The target is a helix-turn-helix DNA binding domain protein from an unclassified Wilnyevirus: MSMPIQHQAALAIVLAQYEKMLLEAEDGKEFDKADLGFRVESLHKVQALLSTEAYMLAAIGLGAIAAAKGKDV

Our starting nanobody, numbered sequentially along its chain, is: QVQLQESGGGLVQAGGSLRLSCAASRSDYTIAVANWYRQPPGMQRELVATITALGRTGYADSVKGRFTISRDRARNTVYLQMNSLKPEDTGVYYCNAYLGPPGDSDLDGYWGQGTQVTVSS

Structure prediction before any mutation:
Amino acid sequence: MSMPIQHQAALAIVLAQYEKMLLEAEDGKEFDKADLGFRVESLHKVQALLSTEAYMLAAIGLGAIAAAKGKDV
Amino acid sequence: QVQLQESGGGLVQAGGSLRLSCAASRSDYTIAVANWYRQPPGMQRELVATITALGRTGYADSVKGRFTISRDRARNTVYLQMNSLKPEDTGVYYCNAYLGPPGDSDLDGYWGQGTQVTVSS
């Protein structure tokens, strides 16, 4: 996929919340283990389409979002 | 309520190594994204490395191949392994992380106070 880098970064930001939820679900044992495994595998396949530069831009973007909300000290 | 504590900074000779650590005070909070920034003397703070909850990483070009970001889920800690250090790596290194309580999709951003890294020739 040759998505523009800014779009890739925006996707990485959205996926960060989903990654957090999947990791927490694994810890809490609240999901079927086979279903959780499928979701993690599917996420990895999507993330493989994103460049490492996109993750750098996503990190900067999270900071800009936090500053706009007044949460960044 | 949440605090990030950096450690592992210090003085090292060029070519040497250091490992920085960043621990979140709430072990029950999940780190979605963690970052290392650095601020060289007289310069702007710059992003050095990033890591996601499931381990995707990114690096600034100036540190690729020399620095490795990693995380330890059990200790709720993020690391920066810095090898082949150069004088230009000198600066204050800051931990920055986006995390929240279990079950909450909102992420709040936090910064540590920084740890000094000095690389002598």

Every structure and binding effect here is computed rather than measured, and may be mistaken.

We begin with Y59K/D108A, and the modelled interface improves. In CDR3, alanine gives up a salt bridge to target K71, while position 59 in CDR2 only grazes target M56 either way. Elsewhere, binder T50, Y98 and P102 gain packing against target A59, A66 and E24 respectively, although Y98 loses a hydrogen bond and binder L107 leaves target Q17. The new packing may outweigh those losses. This double mutant becomes our template, the design we build on.

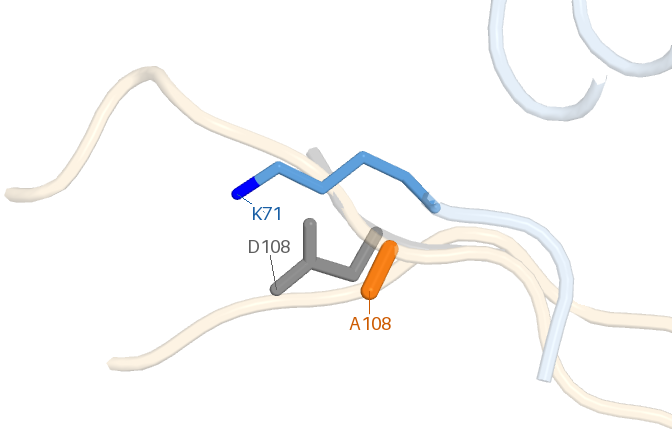
D108A beside target K71, with the old side chain gray, the new one orange and the target blue. Only one of the repeated predictions is pictured each time, with dashes for its possible hydrogen bonds; the text goes by what most predictions agree on, which may be fewer bonds.

With A53M/Y98T, the nanobody is predicted to bind far worse. In the template, A53 in CDR2 hydrogen-bonds through its backbone to target E19, and Y98 in CDR3 lies against target L62, G63 and A66. The variant cannot be placed reliably. Threonine may be too short to cover that nonpolar patch, or methionine too bulky near E19.

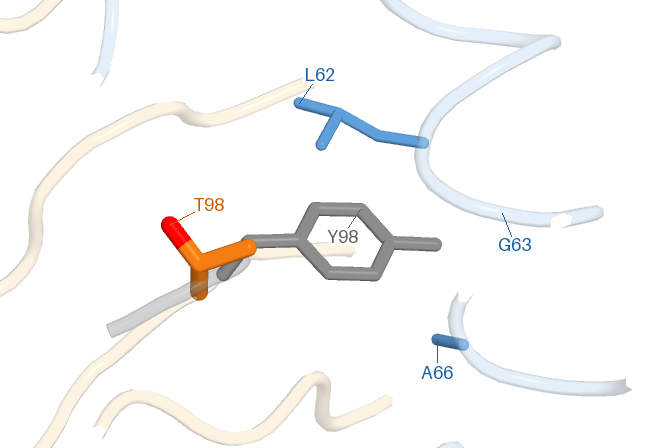
Y98T laid onto the template's pose, with target L62, G63 and A66.

Next comes Y98R/P101D, and the modelled interface deteriorates sharply, leaving no trustworthy pose. Arginine would bring a charge to the same nonpolar patch. Replacing P101, whose backbone bonds to target K20, might also loosen CDR3.

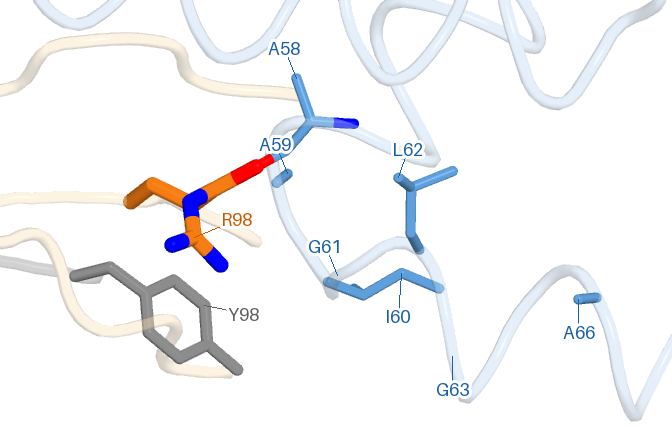
Y98R with target A58 through G63, and A66.

T30A/G58F is predicted to bind much worse, and its placement is uncertain. In CDR1, T30 rests against target K20 and E24 and hydrogen-bonds to E24, which an alanine side chain cannot do. In CDR2, G58 skims target T52, Y55 and M56, where a ring may not fit.

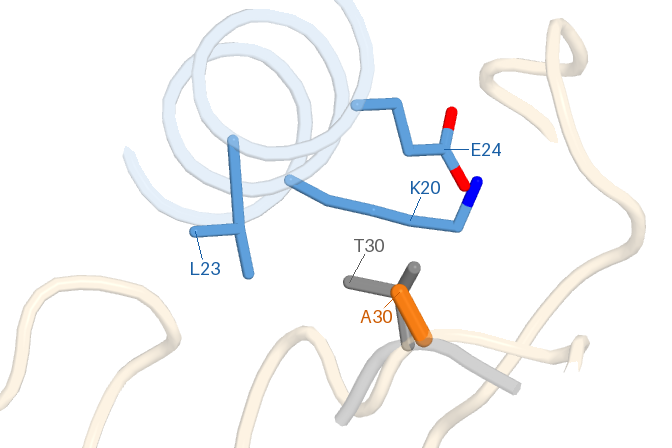
T30A near target K20, L23 and E24.

Under N35W/R56S, the modelled interface deteriorates badly. Binder N35 in CDR1 only brushes target A59, while R56 in CDR2 lies along target Q47 and Y55 and hydrogen-bonds to Q47. Without a dependable pose, we can only infer that tryptophan crowds the surface or that serine lacks arginine's reach.

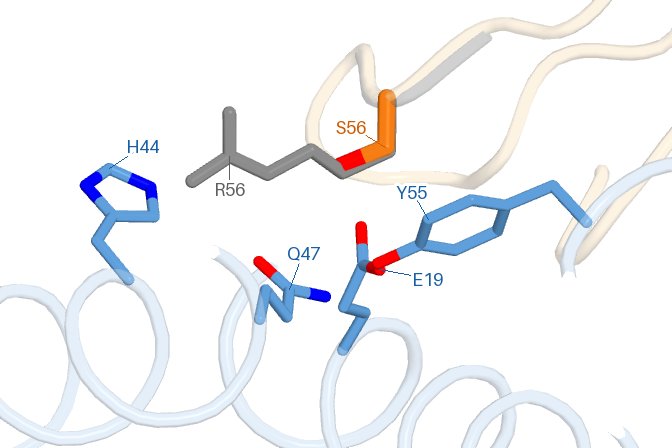
R56S laid onto the template's pose, with target E19, H44, Q47 and Y55.

Now take R56D/D104R: predicted binding is far worse, with no settled pose. Aspartate shortens side chain 56 and puts a negative charge near target E19, which could repel it. Binder D104 bonds to target K20 through its backbone, and arginine there may sit poorly beside the lysine's positive charge.

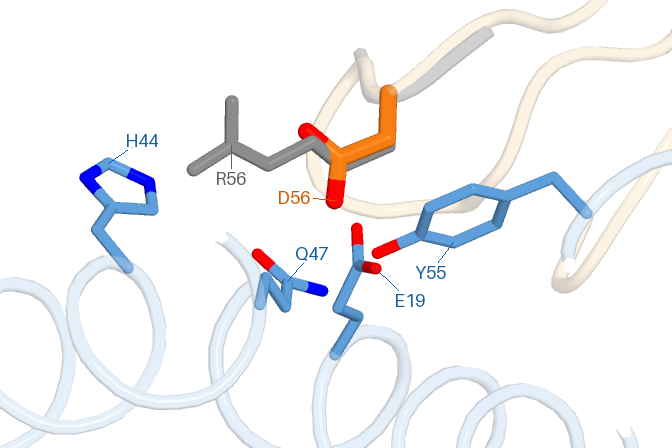
R56D laid onto the template's pose, with target E19, H44, Q47 and Y55.

The CDR2 pair L54F/G58D makes the modelled interface deteriorate steeply. In the template, L54 nestles against target E19, L22 and L23, its backbone bonded to E19. The new contacts cannot be read with confidence, but squeezing a charged aspartate into glycine's space could be costly.

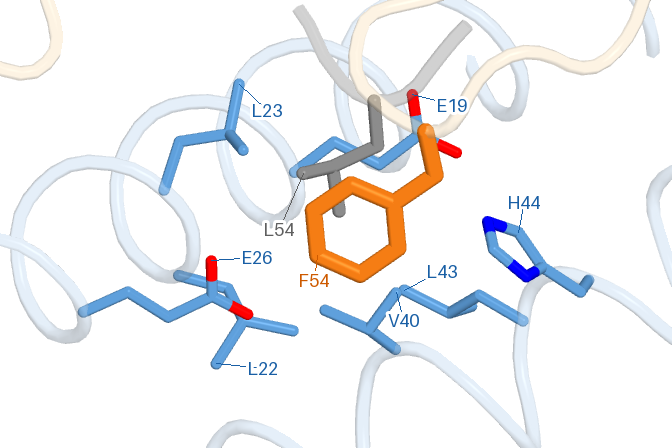
L54F among target E19, L22, L23, E26, V40, L43 and H44.

With G55R/S105N, the nanobody is predicted to bind better. Position 55 in CDR2 still only grazes target E19, and position 105 in CDR3 keeps its backbone hydrogen bond to target Q17, so the contacts don't explain the gain. Attraction between the arginine and E19 is one possibility. Both mutations join the template.

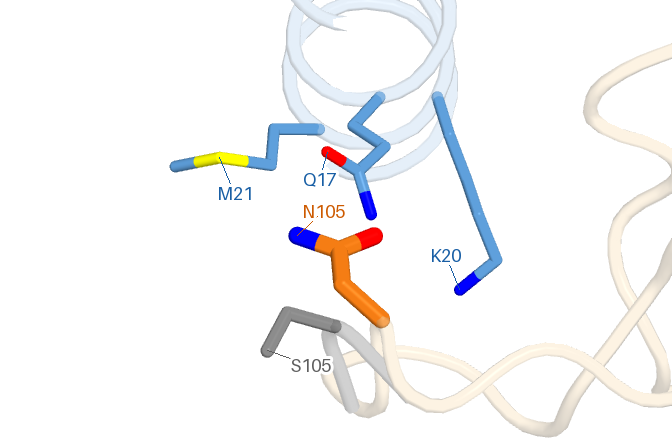
S105N with target Q17, K20 and M21.

The next round brings R56G/A108D, and the modelled interface deteriorates. Glycine gives up arginine's packing on target Q47 and Y55, and nearby binder L54 slips off target L23. In this template A108 rests against target K71; the restored aspartate hardly reaches it and does not recover the original salt bridge. Lost packing at either site could be responsible.

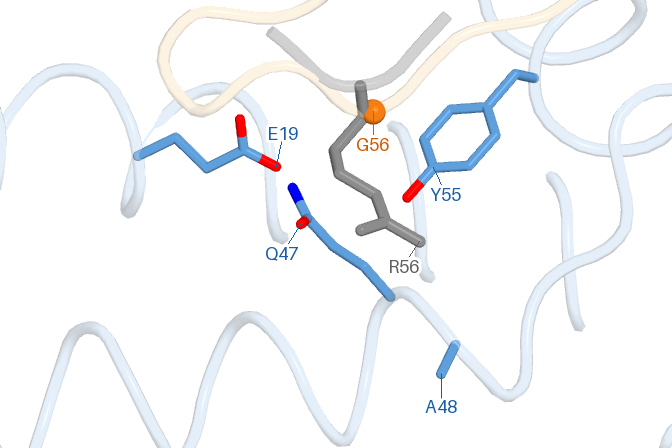
R56G near target E19, Q47, A48 and Y55.

T50V/D106W is predicted to bind worse. Valine in CDR2, similar in shape to threonine, keeps the contacts with target Y55, M56 and A59. In CDR3, tryptophan trades salt bridges with target K69 and K71 for packing on K71, probably a poor exchange beside lysines. Binder N105 also loses its bond to target Q17, and binder Y98 swaps some packing for a hydrogen bond.

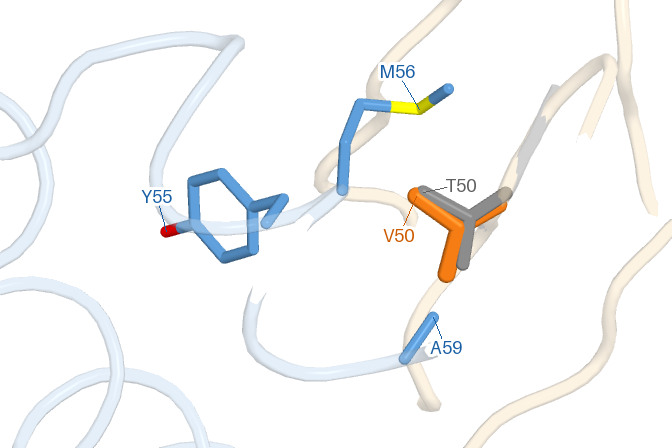
T50V against target Y55, M56 and A59.

When CDR3 receives G100Q/L107G, the modelled interface deteriorates severely and no reliable pose emerges. Both positions face target K20 in the template, G100 loosely and L107 snugly. Removing the leucine may uncover the lysine's hydrocarbon stem, and moving a glycine could reshape the loop.

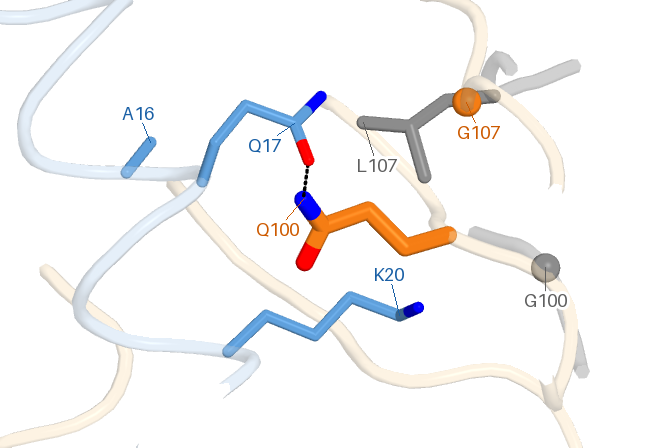
G100Q/L107G with target A16, Q17 and K20.

For G58V/P101K, predicted binding is much worse. Lysine at 101 preserves the backbone bond to target K20, and valine now presses on target T52, Y55 and M56. But binder T50 loses target Y55 and M56, and framework L47 loses target I60. The added side chain seems to act as a wedge, making its own contacts at its neighbours' expense.

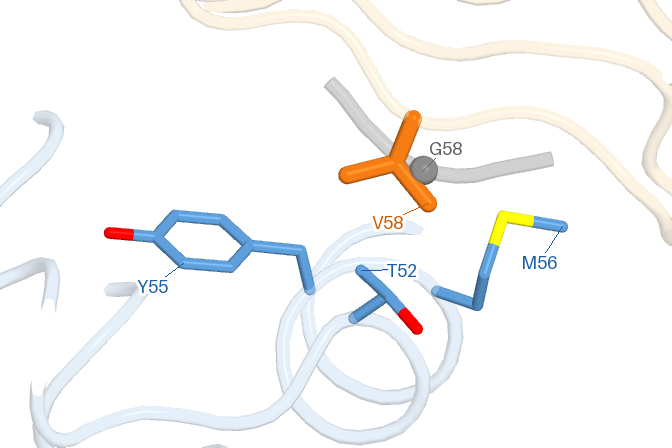
G58V against target T52, Y55 and M56.

With G58Y/G109L, the modelled interface deteriorates greatly. The whole pose shifts, with tyrosine landing on target A54 and L57. In CDR3, position 109 abandons its backbone pairing with target K71 and V73, and the leucine meets target A64. New contacts form at target A16 and Q17, but apparently cannot replace those lost at target Y55, M56 and L62.

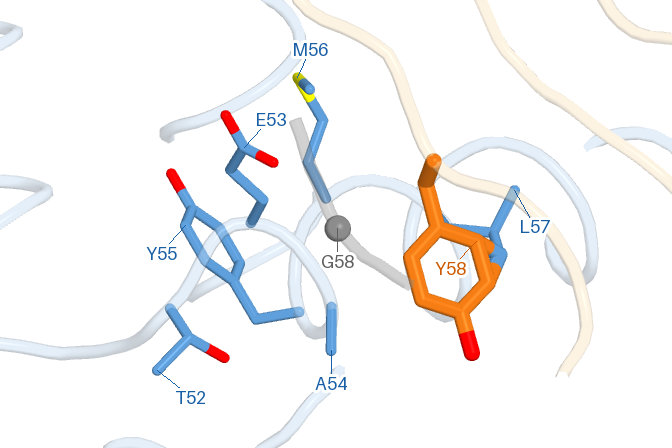
G58Y beside the target stretch from T52 to L57.

G58N/P102R is predicted to bind far worse. Arginine in CDR3 leans on target E24 as proline does, and asparagine gains a hydrogen bond to target T52. Yet binder T50 comes away from target Y55, M56 and A59, suggesting that even a modest polar side chain at 58 props the surfaces apart.

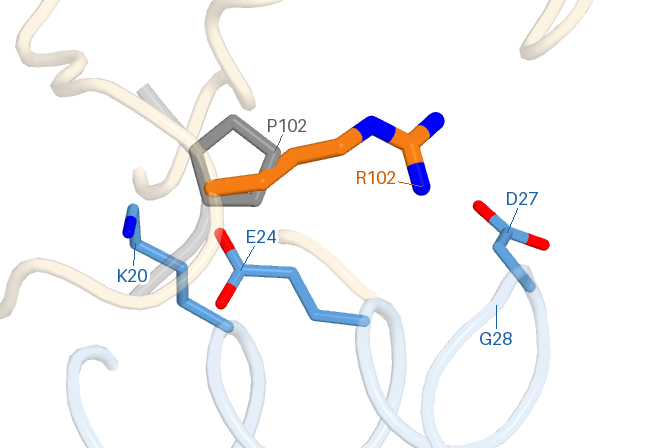
P102R near target K20, E24, D27 and G28.

Turning to R56F/Y110L, we see the modelled interface deteriorate heavily. Phenylalanine still covers target Q47 and Y55, and leucine in CDR3 still meets target V73, so the contacts offer little explanation. The lost positive charge at 56 or the lost tyrosine at 110 may matter.

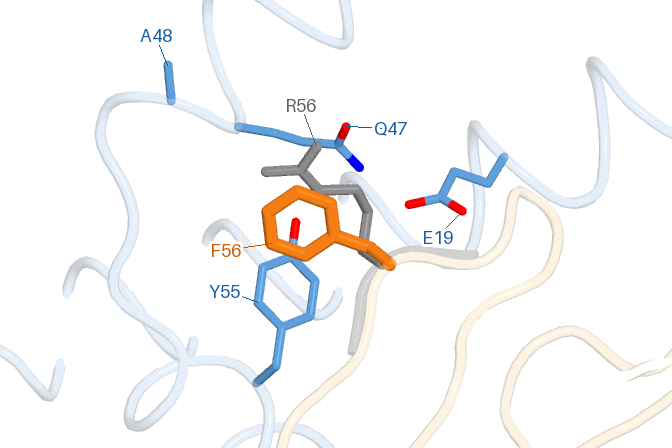
R56F with target E19, Q47, A48 and Y55.

L54I/Y110F gives much worse predicted binding. Isoleucine holds on to target E19 but loses target L22 and L23, perhaps because it branches closer to the backbone. Phenylalanine stays against target V73, though we cannot rule out a cost from removing tyrosine's hydroxyl.

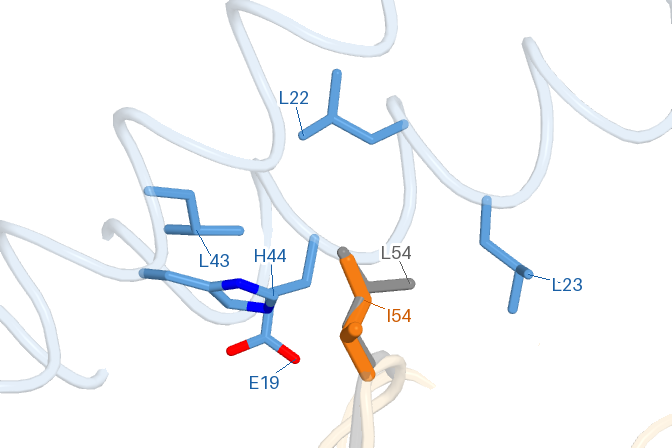
L54I among target E19, L22, L23, L43 and H44.

With L54Y/K59M, predicted binding is essentially unchanged. Tyrosine keeps leucine's contacts, reaches target V40 and L43, and hydrogen-bonds to target E26 and the backbone of L22 and L23. Methionine, like lysine, only skims target M56. The site appears to have room for a ring, but the extra contacts bring no net gain in this pairing, and the template stays.

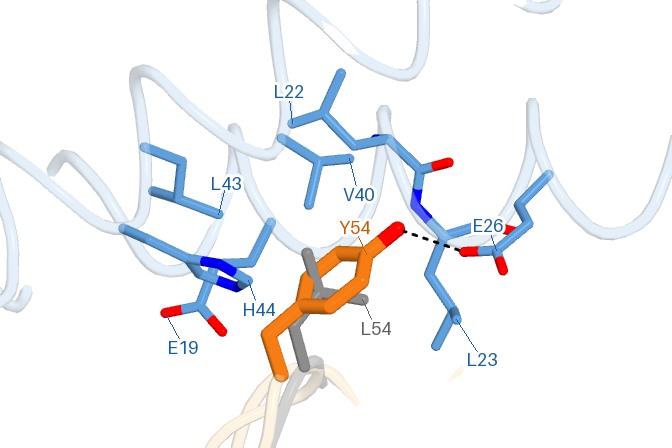
L54Y among target E19, L22, L23, E26, V40, L43 and H44.

The best design therefore carries G55R/Y59K/S105N/D108A. Its interface is modelled with confidence, and it is predicted to bind far better than the start: QVQLQESGGGLVQAGGSLRLSCAASRSDYTIAVANWYRQPPGMQRELVATITALRRTGKADSVKGRFTISRDRARNTVYLQMNSLKPEDTGVYYCNAYLGPPGDNDLAGYWGQGTQVTVSS

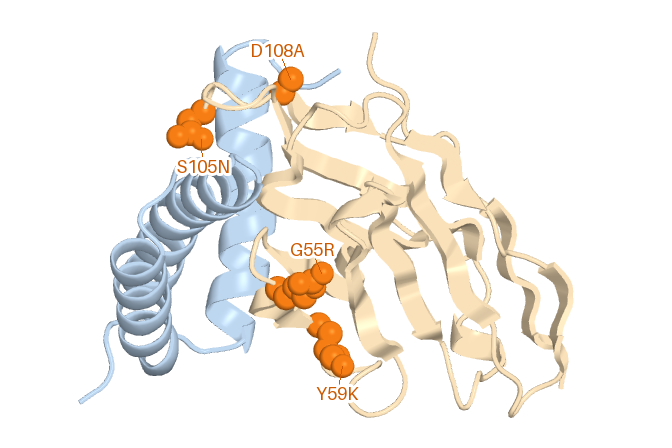
The final complex, with the target pale blue, the binder pale orange and the side chains that differ from the start as orange spheres.

So what does this target want? Every round changes a pair of residues, so lessons about single positions are inferences. The predictions favor a close fit over target Y55 to A66, supplied by binder V33, L47, a compact T50 and an aromatic Y98. They favor glycine at binder 58, since every variant with a side chain there fares far worse. CDR2 should keep its hydrogen bonds to target E19, a leucine or perhaps tyrosine at 54 reaching target L22 and L23, and a long, positive R56 along target Q47 and Y55. Nearby, binder T30 and R73 give target E24 and D27 polar partners.

In CDR3, the predictions favor preserving the backbone bonds to target Q17, K20 and E24, with a hydrophobic L107 against K20. The target's tail is best met by an acidic D106, a small neutral A108, glycine at 109 and tyrosine at 110. Binder R55, K59 and N105 accompany the predicted gains, though their individual worth is unknown. The changes to avoid are trimming well-packed side chains, putting charge on the nonpolar patch, and adding bulk where the surfaces already lie close.